Mutating a nanobody against the toxin RelE

The target is the addiction module toxin RelE from the Microgenomates group: MFRISISPEAKSQLKSIKKRHQNAIKIVIDDLKENPYLGKPLGRELTGKYSYRVGIYRIIYKINKKDKTVQILTAGHRSSVYN

The starting nanobody, numbered sequentially along its chain, is: DVQLVESGGGLVQAGGSLRLSCAASGFTSSPGIMYWGRQAPGKGREWVSGISSNGRSTAYASSVKGRFTISRDNAKNTLYLQMNNLKPEDTALYYCVKVDRRSGSFGDDNNPDNYWGQGTQVTVSS

In silico complex, binder last:
């Protein structure tokens, strides 16, 4: 089972989201602990990162296989997380 | 052929309880995130409760927290919603959703790539 690391940016973004969406994101993160490859691999400038959809929000993360850690990088509105 | 079939709805007096079931069949892949939604007459769809693939994490809408309990039995491919202390405002068509692994989205009631049940009616009389 993978560990979860949440960046300061992602923590701040999550606090600004309504609680029902935070709860939905927690459910997704629990699934990522067992299988971090559930998200869509990203390409081009974001190669090596993954995206998981939660309604109008996106979770962007990396997988550190050596440490068995999922690094949550951003968690925000779909229009803003790919910047 | 993927099917989700809800059951356990009905008419109940306020303060009463119901347990909904959602039987899933035809899946060839591992368990996925599932959730319950509801739609009252003339209103939009409301997300009610969700559960992680292994059942360890759950979440609830504020309107039902403390009264409803989501659970799943992955050996039976069945999702449950225990509804206690029911109120007239809980009257709705309750449907279950399984998030498609590749293209689905949790909590997006407009995503056609998720798998949707037909729903079971819950009516709470005063």
């Amino acid at each position: 089972m993978f560990r979860i690391s949440i960046s300061p940016e992602a923590k701040s973004q999550l606090k600004s989201i309504k609680k029902r969406h935070q709860n939905a994101i927690k459910i997704v993160i629990d699934d990522l602990k067992e299988n971090p490859y559930l998200g869509k691999p990203l390409g081009r400038e974001l190669t090596g990162k993954y995206s998981y959809r939660v309604g109008i929000y996106r979770i962007i993360y990396k997988i550190n296989k050596k440490d068995k850690t999922v690094q949550i990088l951003t968690a925000g509105h779909r229009s803003s997380v790919y910047n | 052929d993927v099917q989700l079939v809800e059951s356990g709805g009905g008419l109940v007096q306020a303060g009463g309880s119901l347990r909904l079931s959602c039987a899933a069949s035809g899946f060839t892949s591992s368990p996925g995130i599932m959730y319950w939604g509801r739609q009252a007459p003339g209103k939009g769809r409301e997300w009610v409760s969700g559960i992680s693939s292994n059942g360890r994490s759950t979440a609830y809408a504020s309107s039902v927290k403390g009264r409803f309990t989501i659970s799943r039995d992955n050996a039976k491919n069945t999702l449950y919603l225990q509804m206690n202390n029911l109120k007239p405002e809980d009257t709705a068509l309750y449907y279950c959703v399984k998030v498609d692994r590749r293209s689905g989205s949790f909590g997006d009631d407009n995503n056609p790539d998720n798998y949707w049940g037909q729903g079971t009616q819950v009516t709470v009389s005063s």

All structures here are predicted, and every effect on binding comes from a computed interface score rather than an experiment.

The first trial is G32A/G107M, replacing glycines in CDR1 and CDR3 that have no lasting contact with RelE. The variant is superior by the score and becomes the reference, the design on which new mutations are made. A32 still makes no steady contact, but M107 lies against target R20, H21 and A24. Covering this helical patch with a flexible nonpolar side chain is the likelier source of the gain, though the mutations are not tested separately.

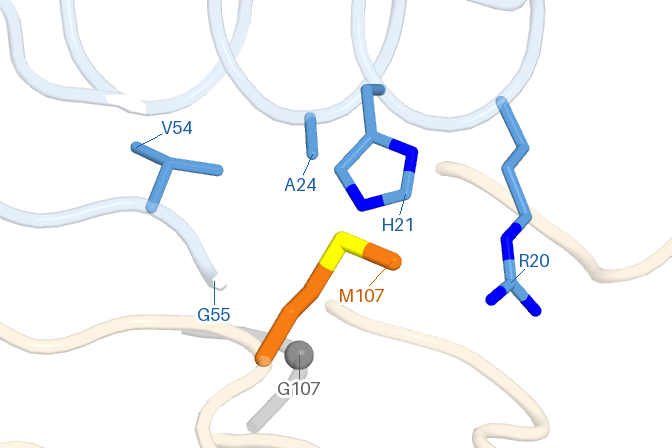
G107M beside target R20, H21 and A24, with the old residue gray, the new one orange and the target blue. Only one of the repeated predictions is pictured each time, with dashes for its possible hydrogen bonds; the description keeps to bonds found in a majority of the models.

Next comes S105G/F106I in CDR3. S105 rests on target R53, while F106 contacts target A24, I27, V28 and V54 and hydrogen-bonds, main chain to main chain, with R53 and G55. The score is essentially unchanged, and the reference stays. I106 keeps those bonds and most of the packing, losing V28, while G105 only grazes R53. Another hydrophobic side chain can apparently do much of the ring's work, at least beside glycine.

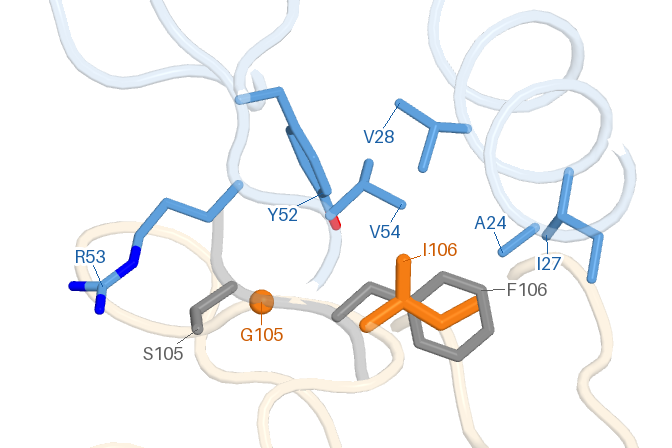
S105G/F106I with target A24, I27, V28, R53 and V54.

S53Y/M107T alters the new methionine and a CDR2 serine that hydrogen-bonds to target D31 through both backbone and side chain. This pair is far inferior by the score, and the nanobody cannot be placed reliably on RelE. Tyrosine may be too large for the serine's site and threonine too short for the methionine's.

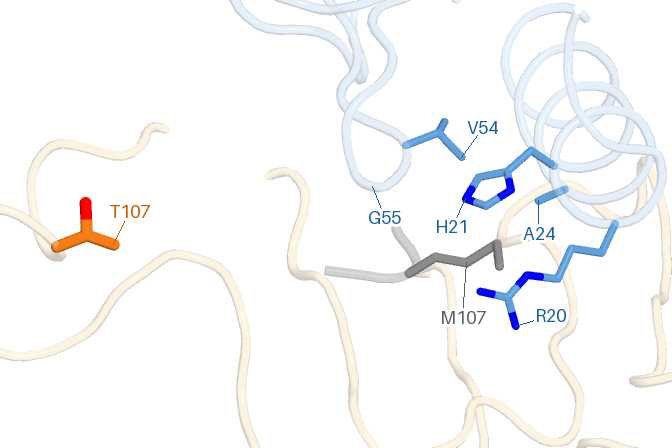
M107T laid onto the reference pose, near target R20, H21 and A24.

V99L/D109L changes two CDR3 residues, a valine that brushes target Y52 and an aspartate with no persistent contact. The result is far superior by the score and becomes the reference. Neither leucine touches more than its predecessor did. Elsewhere, framework W47 now meets target R20 and binder S52 meets target I27, while binder N54 and S57 lose contacts with target E34 and D30, respectively. These shifts do not clearly explain so large a gain.

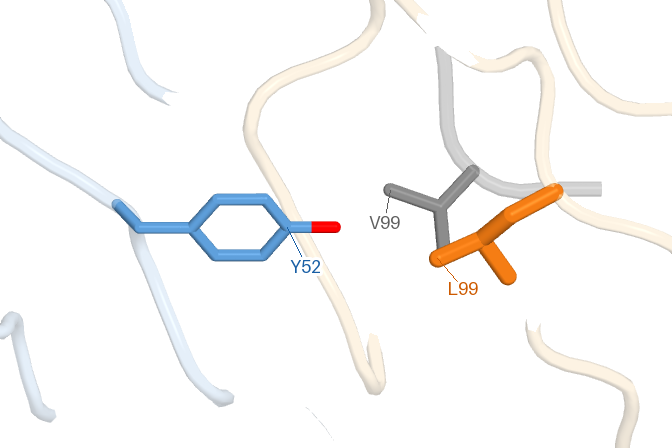
V99L next to target Y52.

In A59S/S105V, the CDR2 alanine starts against target N23, and the serine by now only skims target Y52 and R53. By the score, the variant is far inferior. S59 keeps the N23 contact and V105 leans on R53, but binder G104 and F106 lose their backbone hydrogen bonds to that arginine. A beta-branched valine may distort the loop where it pairs with the target strand, although A59S could contribute.

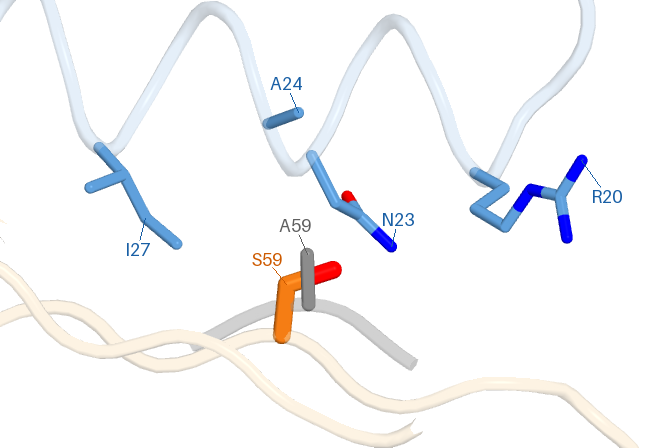
A59S among target R20, N23, A24 and I27.

R101M/M107Q replaces a CDR3 arginine at the fringe of target L38, along with the methionine covering target R20, H21 and A24. It is inferior by the score. M101 makes only glancing contacts, Q107 withdraws from R20 and H21, and binder W47 also loses R20. Glutamine is about as long as methionine, so its polarity may be what suits this patch poorly.

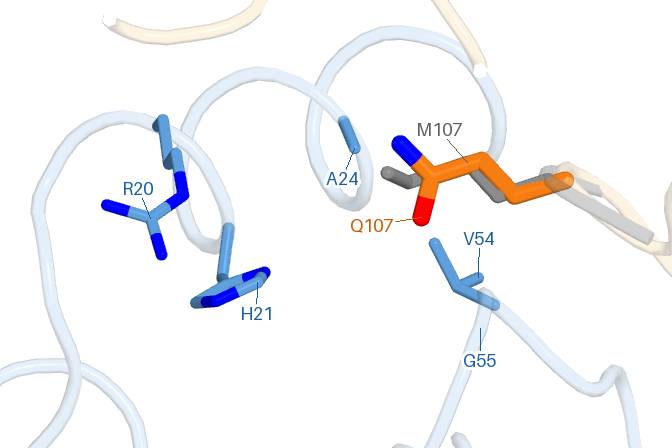
M107Q with target R20, H21, A24, V54 and G55.

G50N/R101P involves two light contacts, CDR2 G50 with target I27 and binder R101 with target L38. The score rates it far inferior, and no dependable complex emerges. Asparagine may lack room at position 50, or proline may bend CDR3 unfavorably.

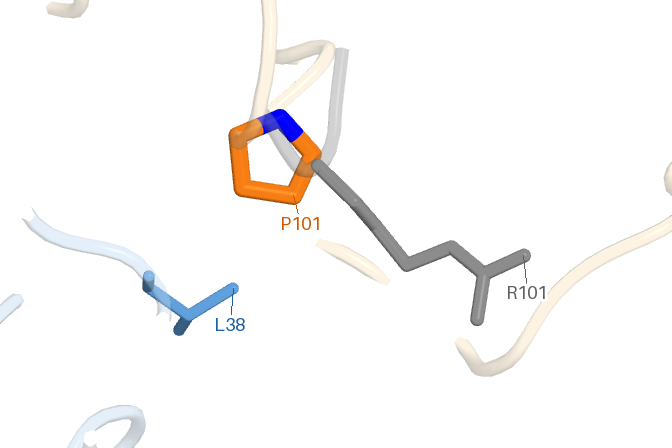
R101P superimposed on the reference pose, beside target L38.

S52D/S53L takes out neighboring CDR2 serines, the first packed against target I27 and D30, the second hydrogen-bonded to D31. This too is far inferior by the score, with an uncertain binding mode. Plausibly the new aspartate is repelled by these acidic residues, while leucine cannot replace the hydroxyl's hydrogen bond.

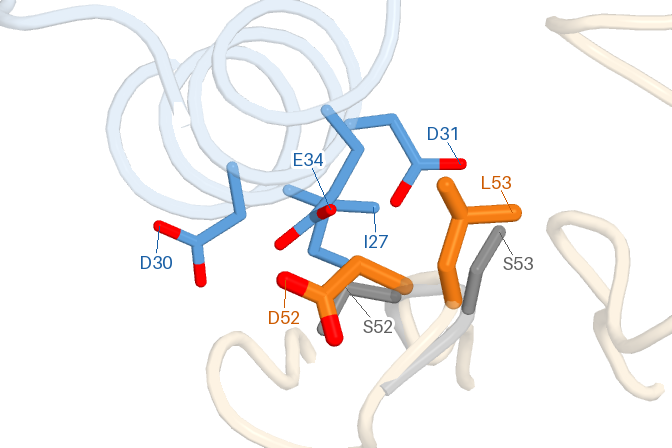
S52D/S53L laid onto the reference pose, with target I27, D30, D31 and E34.

G50Y/M107Y puts tyrosine in place of both the glycine near target I27 and the methionine on target R20, H21 and A24. It proves far inferior by the score. The model is too uncertain to read contacts from, but a rigid, bulky ring could crowd either site.

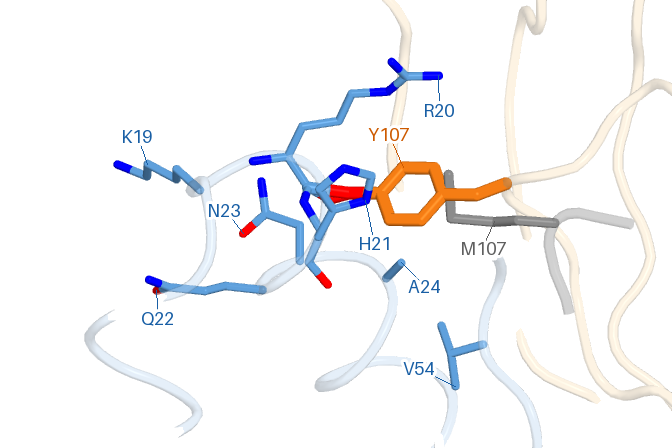
M107Y near target R20, H21, N23 and A24.

With R56K/D113Y, the starting residues are a CDR2 arginine that skirts target M1, D30 and E34, and a CDR3 aspartate with no stable contact. The pair is superior by the score and is carried forward as the reference. K56 only brushes D30 and Y113 does not engage RelE, so direct contacts leave the gain unexplained.

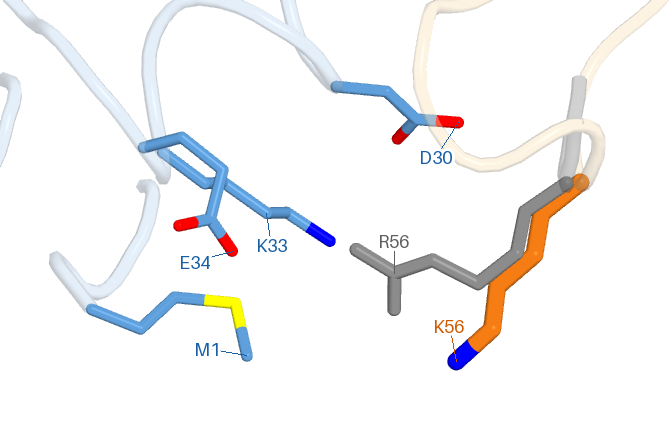
R56K with target M1, D30, K33 and E34.

S53G/R102Y removes the hydroxyl bonded to target D31 and replaces a CDR3 arginine that just reaches target K40. The variant is inferior by the score. G53 retains the backbone bond to D31, Y102 settles on target L38, and binder I33 and S52 gain hydrogen bonds to target D31 and D30, respectively. Losing the serine's side-chain bond, along with the packing of binder S105 on target R53, may outweigh those additions.

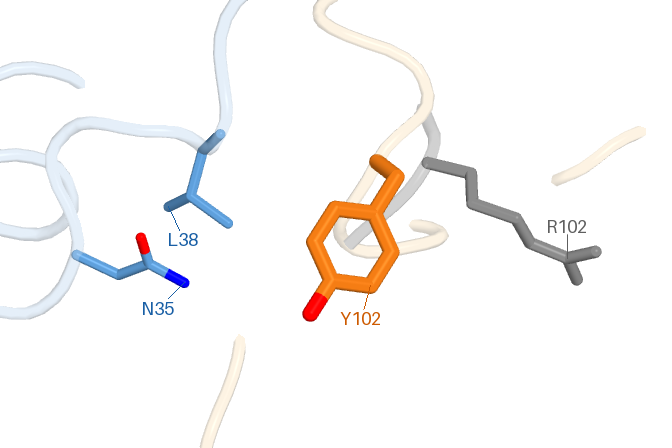
R102Y beside target N35 and L38.

L99W/F106T enlarges the residue bordering target Y52 and shrinks the one seated on target A24, I27 and V28. By the score it is far inferior, and its placement is unresolved. Threonine probably covers that hydrophobic surface less well than phenylalanine or isoleucine, though the tryptophan may do harm of its own.

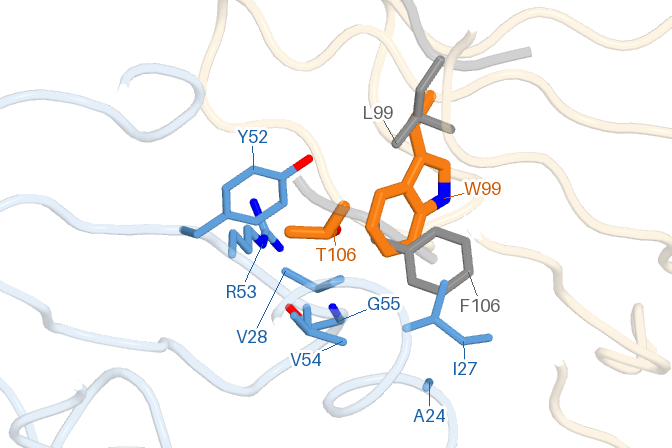
L99W/F106T with target A24, I27, V28, Y52 and R53.

N54S/F106W changes the same phenylalanine, together with a CDR2 asparagine in marginal contact with target D30. The outcome is far inferior by the score. S54 grazes target D31, and W106 has no steady contact, having lost both the helix packing and the backbone bonds to target R53 and G55. The indole seems too large for the space between helix and strand.

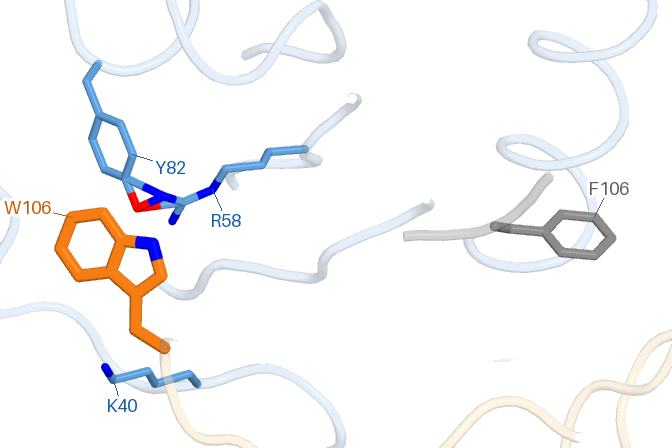
F106W with the reference binder laid onto the new pose, showing target K40, R58 and Y82.

M107G/L109P returns the residue on target R20, H21 and A24 to glycine and swaps a noncontacting leucine for proline. It is far inferior by the score. Neither new residue holds a contact, and binder W47 comes off R20. This fits a useful role for methionine, but proline may also disturb the loop.

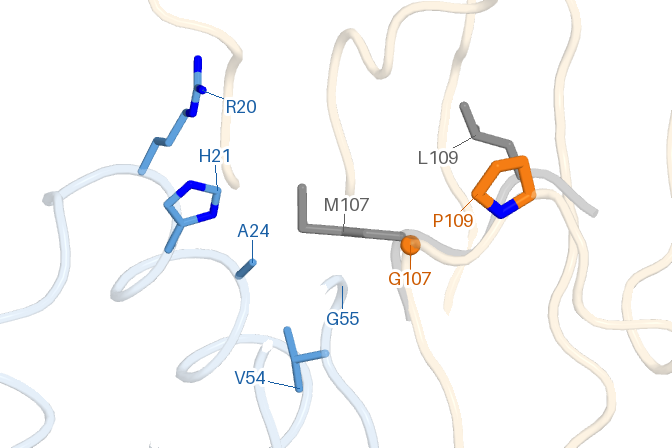
M107G/L109P with target R20, H21 and A24.

I33H/M107L pairs another substitution of that methionine with one in CDR1, where I33 sits against target I27, V28 and D31. The score puts it far inferior to the reference, with no trustworthy docking. Histidine brings polarity to a largely nonpolar contact, and branched leucine may not follow the surface as methionine does.

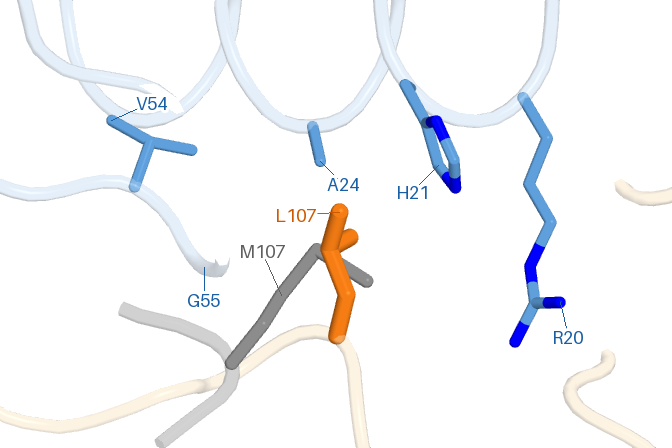
M107L near target R20, H21 and A24.

In S57V/F106H, the CDR2 serine lies along target K26 and I27 and hydrogen-bonds to D30, while the phenylalanine covers target A24, I27 and V28. This combination is far inferior by the score and yields no well-defined complex. Each swap looks chemically mismatched, since valine has no hydroxyl for D30 and histidine is polar for so hydrophobic a site.

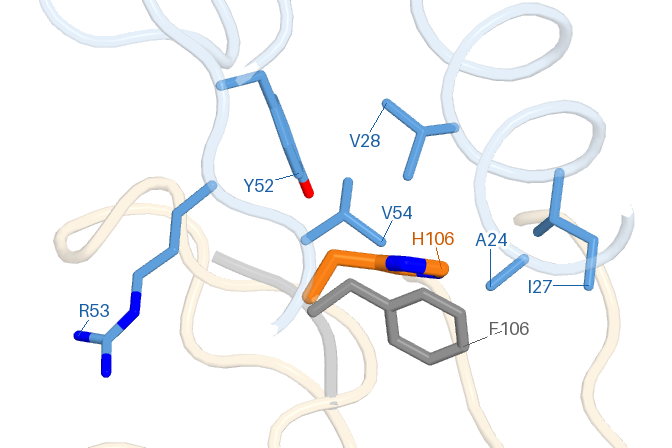
F106H among target A24, I27, V28 and V54.

S53F/S105L makes two serines larger and hydrophobic, one bonded to target D31 and the other resting on target R53. It comes out far inferior by the score, without a reliable orientation. Every tested replacement of binder S53 removes the hydroxyl and accompanies a decline, which suggests that it matters, although none is made alone.

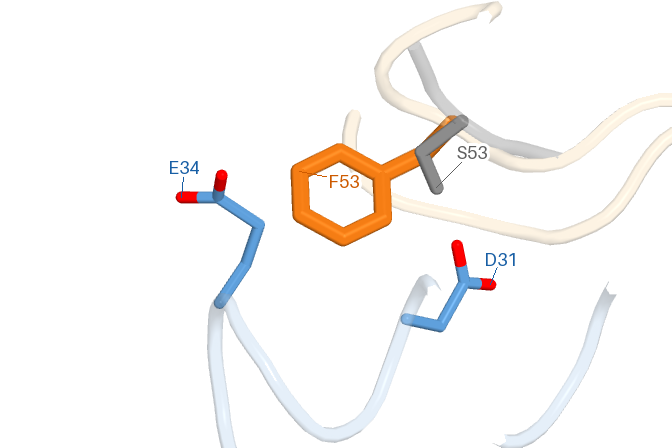
S53F beside target D31 and E34.

G50A/S52K adds bulk around target I27, which binder G50 skims and S52 contacts more fully. The variant is far inferior by the score, and its position on RelE is indeterminate. Lysine might seem suited to the nearby target D30 and D31, but variants with either charge at binder position 52 fare badly. Limited room there or at position 50 is a plausible reason.

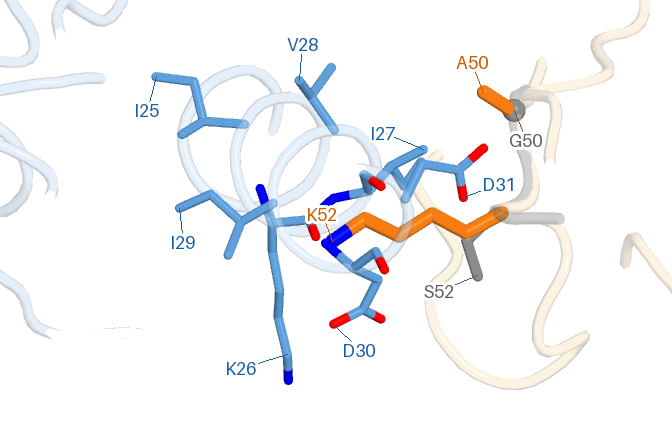
G50A/S52K laid onto the reference pose, with target K26, I27, D30 and D31.

The best design overall combines G32A/G107M, V99L/D109L and R56K/D113Y. It is far superior to the start by the score, and its interface is predicted with confidence. Its sequence is: DVQLVESGGGLVQAGGSLRLSCAASGFTSSPAIMYWGRQAPGKGREWVSGISSNGKSTAYASSVKGRFTISRDNAKNTLYLQMNNLKPEDTALYYCVKLDRRSGSFMDLNNPYNYWGQGTQVTVSS

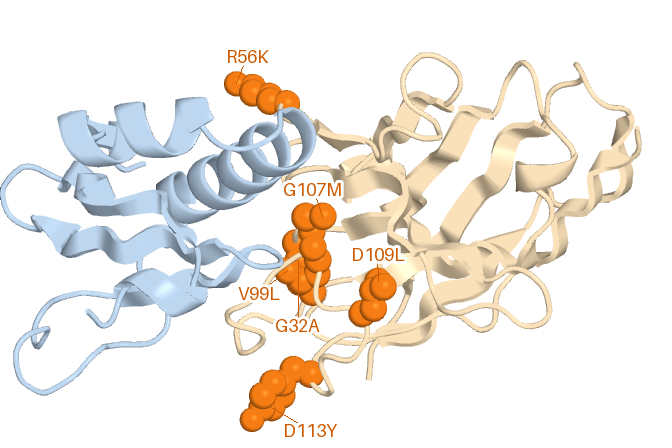
The final complex, with RelE pale blue, the nanobody pale orange and side chains that differ from the start as orange spheres.

The predictions favor a binder that lays nonpolar side chains along the RelE helix, with I33 on target I27 and V28, F106 on target A24, I27 and V28, and a flexible M107 on target R20, H21 and A24. Binder W47 and A59 extend this coverage at target R20, N23 and A24. Position 106 appears to need a hydrophobic residue of about the size of phenylalanine or isoleucine. Alongside, the backbone of binder G104 and F106 pairs with the target strand at R53 and G55, while a small residue at 105 and a salt bridge from binder D108 complete the contact with R53. At the acidic end of the helix, small hydroxyl side chains are favored, with binder S53 bonding to target D31 and binder S57 to target D30.

The predictions argue against enlarging binder G50, putting charge at 52, removing the hydroxyls at 53 and 57, adding bulk at 105, or introducing proline at 101 or 109. They also disfavor polar residues at 33, 106 and 107, tryptophan at 106, and each alternative tried for M107. Because the mutations come in pairs, these preferences are inferences about individual positions. The predicted gains in binding come from keeping the central contacts and changing residues that initially touch RelE little or not at all.